The target is the CRISPR-associated protein Cas2 from Zooshikella, or possibly one domain of it: MAIYYIAYELHDGELDDYCSMDEVLQKLGAKKIMPFMWFIQLPGSQVKIFEMIKKYLPDPEHDKLLVIKPREVCKTKTLSFIPGTKALAVETPVT

The starting design is a 70-residue minibinder: DEEEELEELARELFEEDPELAEFLADFFGKRFAPILRALGIEIDDLLFYSKNKTVRFEFIKGRLVFVYTS

Predicted structure:
Amino acid sequence: MAIYYIAYELHDGELDDYCSMDEVLQKLGAKKIMPFMWFIQLPGSQVKIFEMIKKYLPDPEHDKLLVIKPREVCKTKTLSFIPGTKALAVETPVT
Amino acid sequence: DEEEELEELARELFEEDPELAEFLADFFGKRFAPILRALGIEIDDLLFYSKNKTVRFEFIKGRLVFVYTS
């Protein structure tokens, strides 16, 4: 079982579009924990969940989707999130 | 330092896609990050989709690793 947090934003989305997306998330077993944040727990991979939800976006050229996989250890120090454009090969683990 | 290298990479990404940068700063930085911090939740992997482009960020043992996919 894995935990994921989900958020989406629809470009010029109407109420019906948001209701439809909410129904998709609810059908997958997600629960809305904040007005813009959903929680889900299931055995699937992050990429699989991401792709499943992405298919239901009404305007895939302008809509946005975010799927977050939380770290199992909540007290570990973290760096600020910075979007990147490349894969980095991590040669040395943080010790 | 690694933080300086990550900032440089982020600057390059923001120059190529300013809408992506604005969305991440506004949507994630202002809304999600404070909630995650308050709940003590750290991120292991983040998948983001916008403008038919997928971007992935990975953390390995507390260290940020960038993965770009589209």
């Amino acid at each position: 079982m894995a935990i994921y947090y989900i958020a989406y934003e629809l470009h010029d989305g109407e109420l019906d579009d948001y209701c439809s997306m909410d129904e998709v998330l609810q059908k997958l077993g997600a629960k809305k924990i904040m007005p813009f944040m959903w929680f889900i727990q299931l055995p699937g991979s992050q990429v699989k969940i991401f792709e499943m939800i992405k298919k239901y976006l009404p305007d895939p050229e302008h809509d946005k989707l975010l799927v977050i996989k939380p770290r199992e250890v909540c007290k570990t120090k973290t760096l600020s999130f910075i979007p990147g454009t490349k894969a980095l090969a991590v040669e040395t683990p943080v010790t | 330092d690694e933080e300086e290298e990550l900032e440089e990479l982020a600057r390059e990404l923001f120059e190529e896609d300013p809408e992506l940068a604005e969305f991440l700063a506004d949507f994630f930085g202002k809304r999600f990050a404070p909630i995650l911090r308050a709940l003590g939740i750290e991120i292991d992997d983040l998948l983001f989709y916008s403008k038919n482009k997928t971007v992935r960020f990975e953390f390995i043992k507390g260290r940020l690793v960038f993965v770009y996919t589209s």

All structures here are computed, and so is every verdict on whether a change strengthens, weakens or preserves binding; nothing is measured.

The binder's first strand lies alongside a target strand, forming backbone hydrogen bonds with the target's Leu65, Val67 and Lys69, while the preceding loop adds one with Arg71. On one side of this pairing, the binder's second helix covers a largely hydrophobic patch that includes the target's Phe36, Met37 and Ile68. On the other, the binder's Leu47 and Tyr49 meet a target helix around Phe50. Each mutant is built on, and compared with, the best design so far, called the incumbent.

Together, L36F and L46I render the binder more potent in the prediction, and this mutant becomes the incumbent. In the second helix, Leu36 only grazes the target's Met37 and Ile68, whereas Phe36 rests against both and reaches Tyr5. On the strand, Ile46 keeps the leucine's contacts with the target's Leu66 and Ile68. The larger ring plausibly fills spare room, but the pose shifts and neither edit is tested alone.

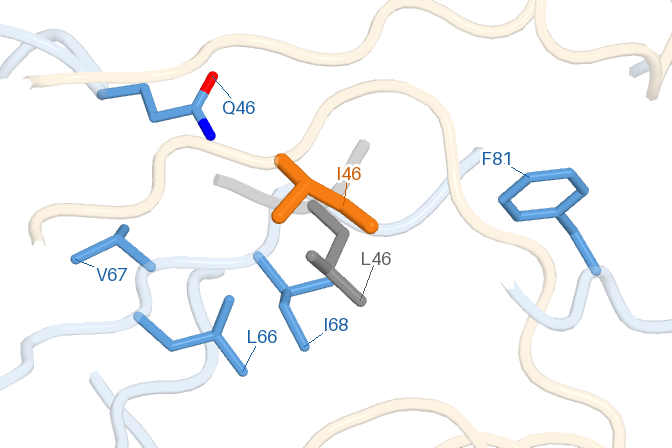
L46I beside the target's Leu66 and Ile68, with the old side chain gray, the new one orange and target residues blue. Only one of the repeated predictions is pictured each time, with dashes for its possible hydrogen bonds; only those that persist from model to model count as bonds in the text.

Flag on F14H, F36V, I46G and T54Y: a large predicted affinity loss. The mutant cannot be placed on the target with confidence, so its contacts are unknown. Valine and glycine remove much of the hydrophobic bulk that covered the target's Ile68, and glycine also favors strands poorly. Either could be responsible, as could the other two edits.

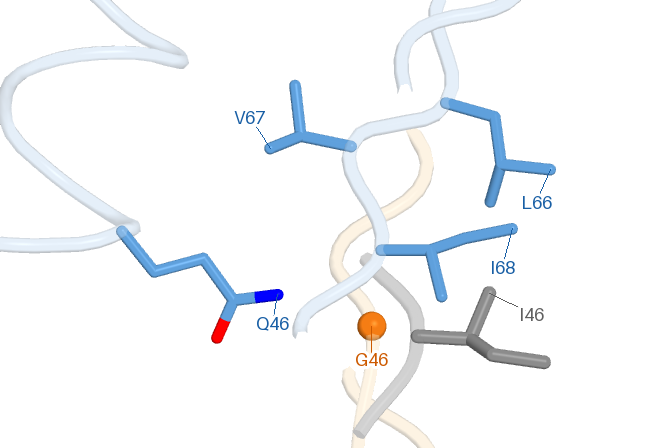
I46G near the target's Leu66, Val67 and Ile68.

With L39Q and E42P, the modelled complex seems more loosely bound. Binder position 39, in the second helix, has no lasting target contact before or after. In the loop, Pro42 keeps the backbone hydrogen bond and packing with the target's Arg71 but gives up the glutamate's salt bridge. The pose moves, and the two edits cannot be separated here.

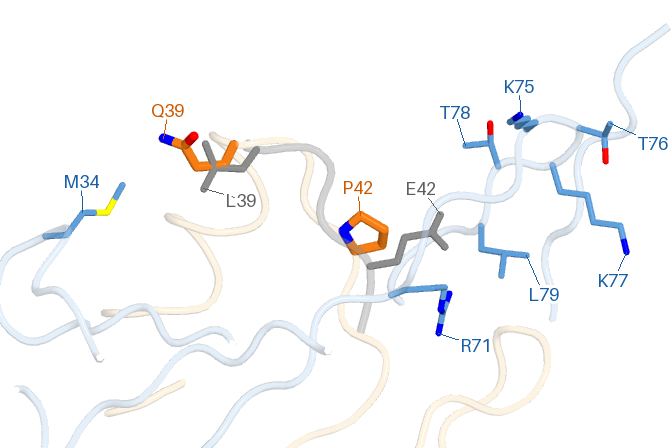
E42P and L39Q, with target residues including Met34, Arg71 and Lys77.

Note on F27T, F32I, D45S and L47I: predicted binding goes up, giving a new incumbent. On the strand, Ser45 retains the aspartate's backbone bonds and adds a hydrogen bond to the target's Gln46, while Ile47 preserves the leucine's contacts. In the helix, Thr27 loses a faint touch, and Ile32 keeps only Met37 of the phenylalanine's target partners. The new hydrogen bond may help, but the credit belongs to the set.

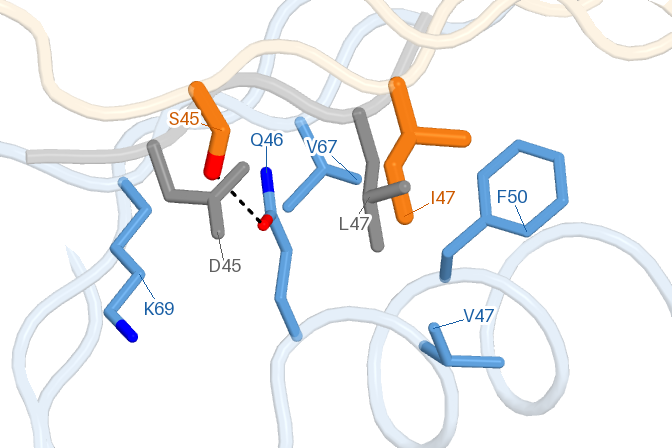
L47I and D45S beside the target's Gln46, Val47, Phe50 and Lys69.

Reverting one of these, I47L, renders the binder neither more nor less potent by prediction, and the incumbent stays. Both isomers lie against the target's Gln46, Val47 and Phe50 and bond through the backbone to Val67. This suggests that the previous gain came from the other edits.

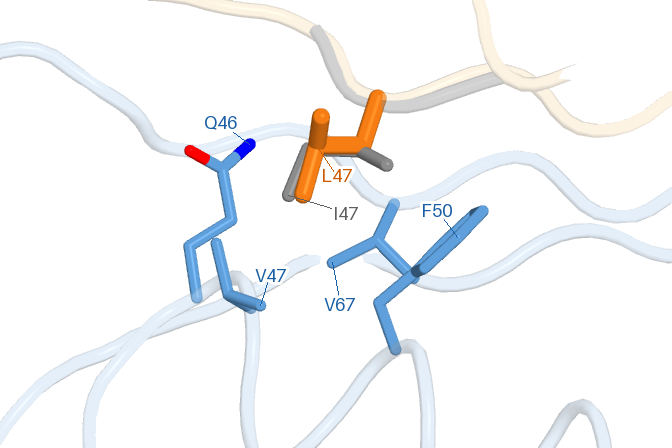
I47L facing the target's Gln46, Val47 and Phe50.

Flag on K61Y: a predicted no-op for affinity, so the edit is not kept. The binder's loop lysine brushes the target's Arg71, while the tyrosine settles against Ile82. Contacts elsewhere come and go, a reminder that a new hydrophobic contact need not bring a net benefit.

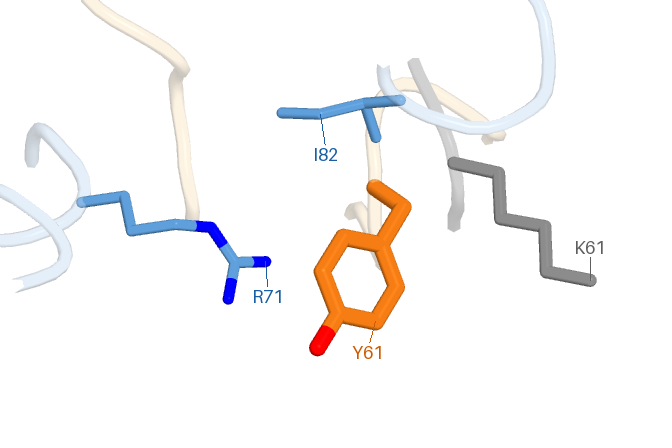
K61Y near the target's Arg71 and Ile82.

With I43Y, the modelled complex seems far more loosely bound. Both side chains contact the target's Ile68 from the loop leading into the binder's strand. However, the pose shifts, and the binder's Asp44 and Phe48 lose their packing against Lys69 and Lys64, respectively, although the helix gains contacts. The ring is probably too bulky for this spot.

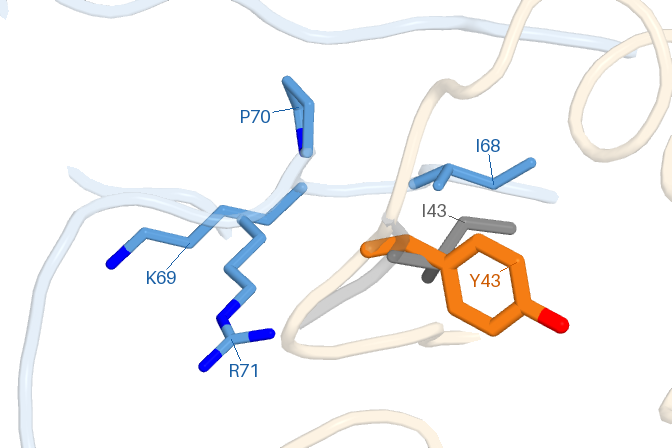
I43Y near the target's Ile68 and Pro70, with the old binder laid onto the new pose.

Note on F36I and I43V: predicted binding goes down. Val43 still reaches the target's Ile68, but Ile36 merely skims it and loses the ring's contacts with Tyr5 and Met37. That fits a need for a large side chain at binder position 36, although shrinking residue 43 may contribute.

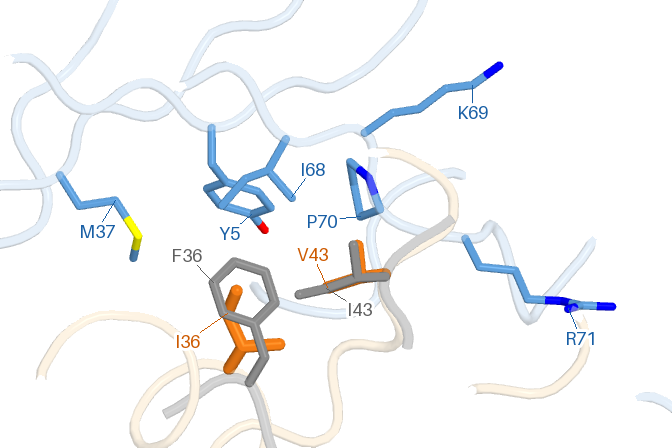
I43V and F36I among the target's Tyr5, Met37 and Ile68.

Combining I43V, D44N, N52Q and R56E is predicted to render the binder less potent. Val43 and Asn44 keep their predecessors' contacts, Gln52 gains a hydrogen bond to the target's Glu61, and position 56, on the second strand, remains marginal. In the shifted pose, the binder's Tyr49 loses its backbone bond to Leu65. Having appeared in two weaker mutants, I43V is a suspect, though never isolated.

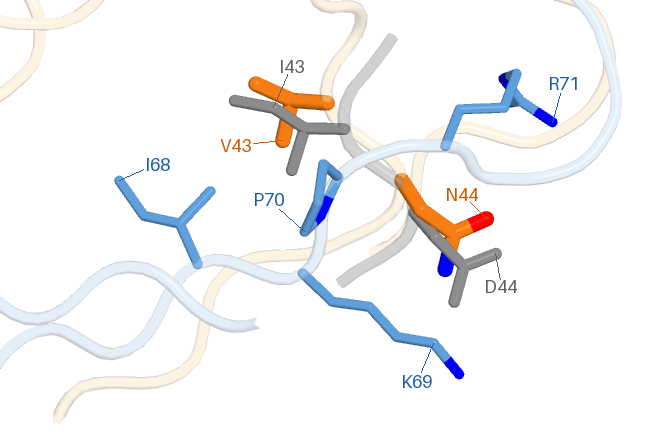
D44N and I43V along the target's Ile68 to Arg71, with the old binder laid onto the new pose.

Flag on E42Q and F48N: a steep predicted affinity loss. No reliable binding arrangement emerges. Glutamine cannot form Glu42's salt bridge with the target's Arg71, and the small, polar asparagine replaces a strand ring that lay against Lys64 and Leu66. Losing that hydrophobic cover is a plausible cause, but an unproven one.

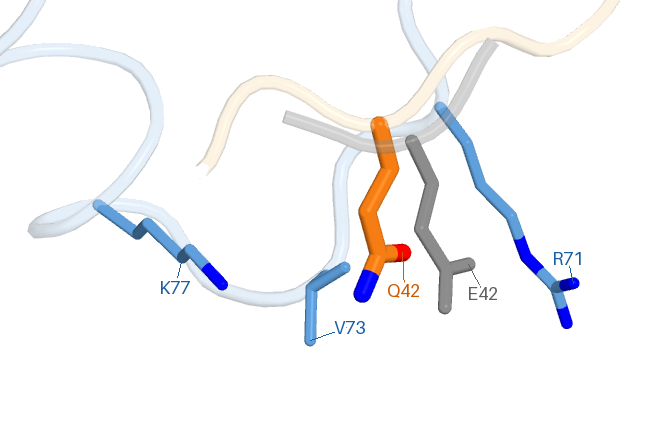
E42Q near the target's Arg71 and Lys77, with the mutant laid onto the earlier design's pose.

With I47V, the modelled complex seems far more tightly bound, and this mutant takes over as incumbent. The binder's valine keeps the backbone bond to Val67 and the packing on Gln46 and Phe50, but no longer presses on the target's own Val47. The pose shifts: the binder's Phe23 gains Glu9 and Lys64, and its Leu24 gains Leu66, while some other contacts lapse. Since leucine and isoleucine fare alike here, being one carbon smaller may be what lets the binder seat better.

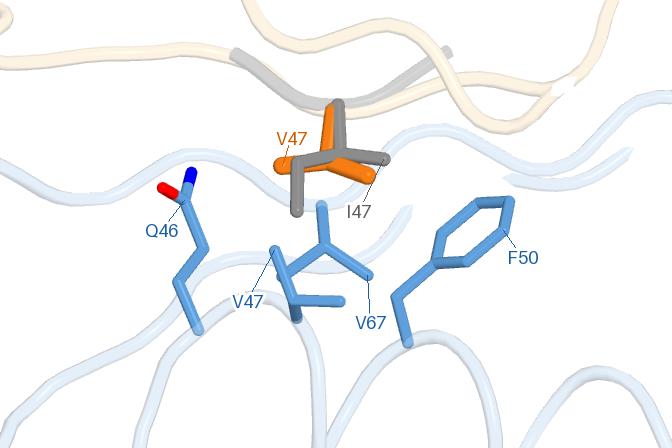
I47V facing the target's Gln46, Val47 and Phe50.

Note on D17N and Y49F: predicted binding drops sharply. Loop position 17 makes no sustained target contact in either form. In the incumbent, the binder's Tyr49 lies against Phe50, Lys54 and Glu61 and hydrogen-bonds to Glu61. Phenylalanine, lacking the hydroxyl, loses Glu61 while picking up Pro60 and a backbone bond to Leu65. The pose shifts too, and the binder's second helix loses contacts with Glu9 and Leu66.

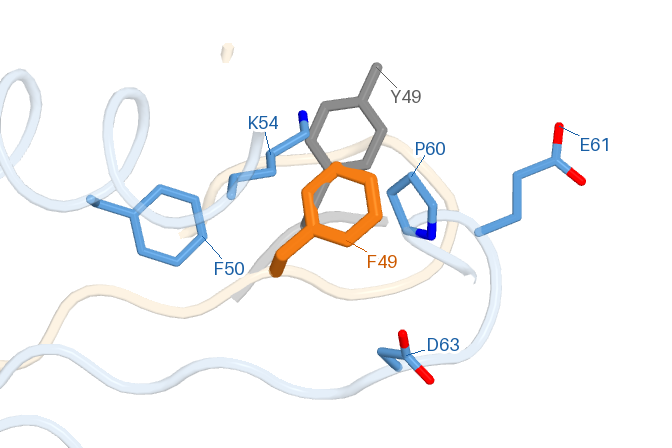
Y49F among the target's Phe50, Lys54, Pro60 and Glu61.

The pair E42P and R56L is predicted to render the binder more potent, and both edits pass into the incumbent. Pro42 again keeps the backbone bond and packing with the target's Arg71 without the salt bridge. Leu56 trades the arginine's hydrogen bond to Gln46 for light contact with the target's Gln46 and Val47. These contacts do not explain the gain, though proline may stiffen the loop. Its earlier setback may therefore reflect L39Q or the different background.

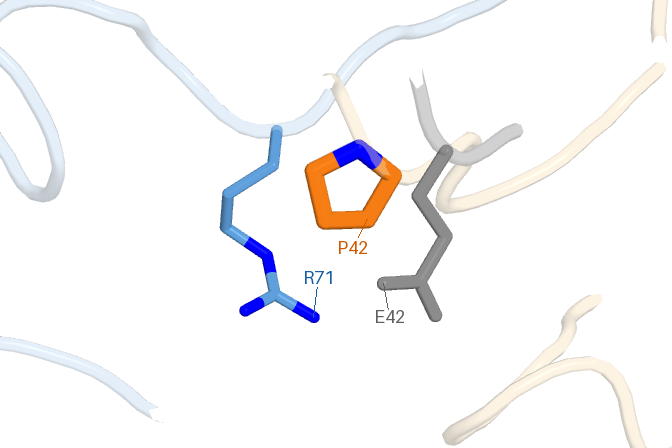
E42P beside the target's Arg71.

Flag on G40F and I43P: a large predicted affinity loss. In the binder's loop, Gly40 just reaches the target's Lys77, and Phe40 finds no stable partner. Pro43 only skims Ile68 and its neighbors, where isoleucine made firm contact. The pose shifts and the binder's Tyr49 loses Glu61. Replacing a flexible glycine and adding a second consecutive proline could each distort the loop.

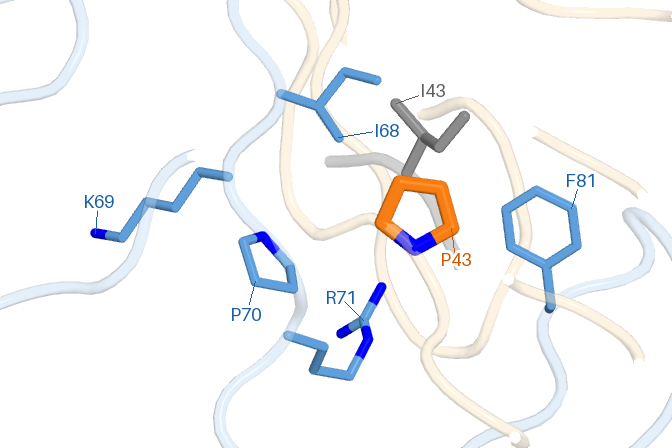
I43P near the target's Ile68, Lys69, Pro70 and Arg71.

With L56F, the modelled complex seems more loosely bound. The ring touches the target's Gln46 and Val47 as lightly as leucine does, so its bulk buys no extra packing there. Elsewhere, the binder's Phe48 gains Leu66, but its Tyr49 loses the hydrogen bond to Glu61, which may account for the decline.

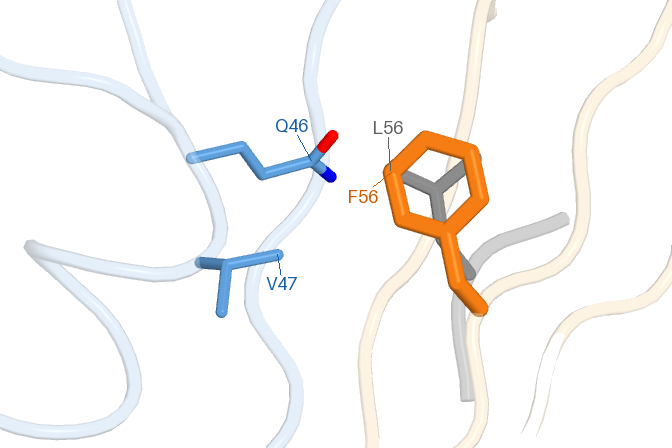
L56F near the target's Gln46 and Val47.

Note on Y49F, now alone: predicted binding goes down. The ring still lies against the target's Phe50 and Lys54, but both the packing and the hydrogen bond with Glu61 disappear. As only a hydroxyl has been removed, its bond to that carboxylate appears to be worth keeping.

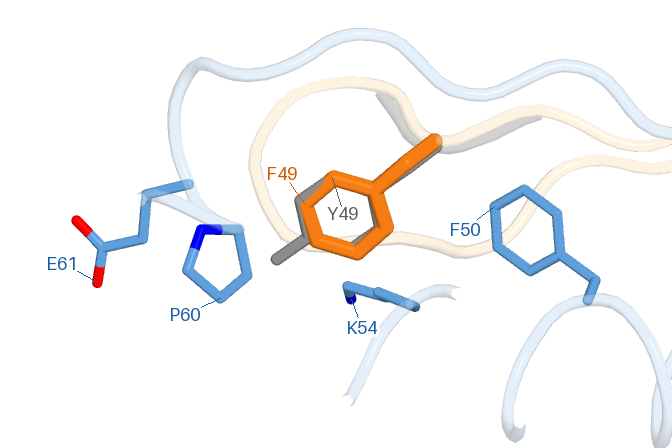
Y49F beside the target's Phe50, Lys54 and Glu61.

The best design overall is the incumbent established by E42P and R56L. It differs from the start by F27T, F32I, L36F, E42P, D45S, L46I, L47V and R56L, and is predicted to bind far better, with a confidently modelled interface: DEEEELEELARELFEEDPELAEFLADTFGKRIAPIFRALGIPIDSIVFYSKNKTVLFEFIKGRLVFVYTS

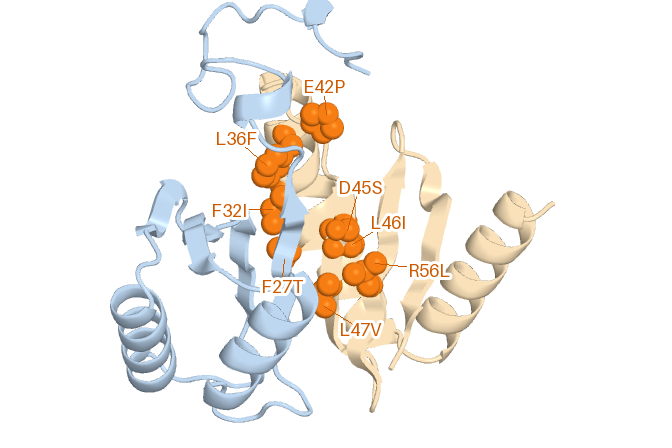
The whole final complex, with the target pale blue, the binder pale orange and side chains that differ from the start as orange spheres.

For this target, the predictions favor a binder that pairs its backbone with the target's Val67, Lys69 and Arg71 and covers the surface on both sides. Toward the target's helix, the clearest preferences are a small valine at binder position 47 and a tyrosine at 49 that can hydrogen-bond to Glu61. Serine at 45, bonding to Gln46, accompanies a gain. On the other side, the best design lays the hydrophobic Phe23, Phe28, Ile32, Ile35, Phe36, Ile43 and Ile46 over the patch around the target's Met37, Leu66 and Ile68. Position 42 can do without its salt bridge, and in the best design Asp44 forms one with Arg71.

The predictions disfavor tyrosine at binder position 43, phenylalanine at 56 and removal of the hydroxyl at 49. On weaker evidence from combined edits, they also argue against shrinking the hydrophobic residues at 36, 43 and 46, putting proline at 43, or making 48 small and polar.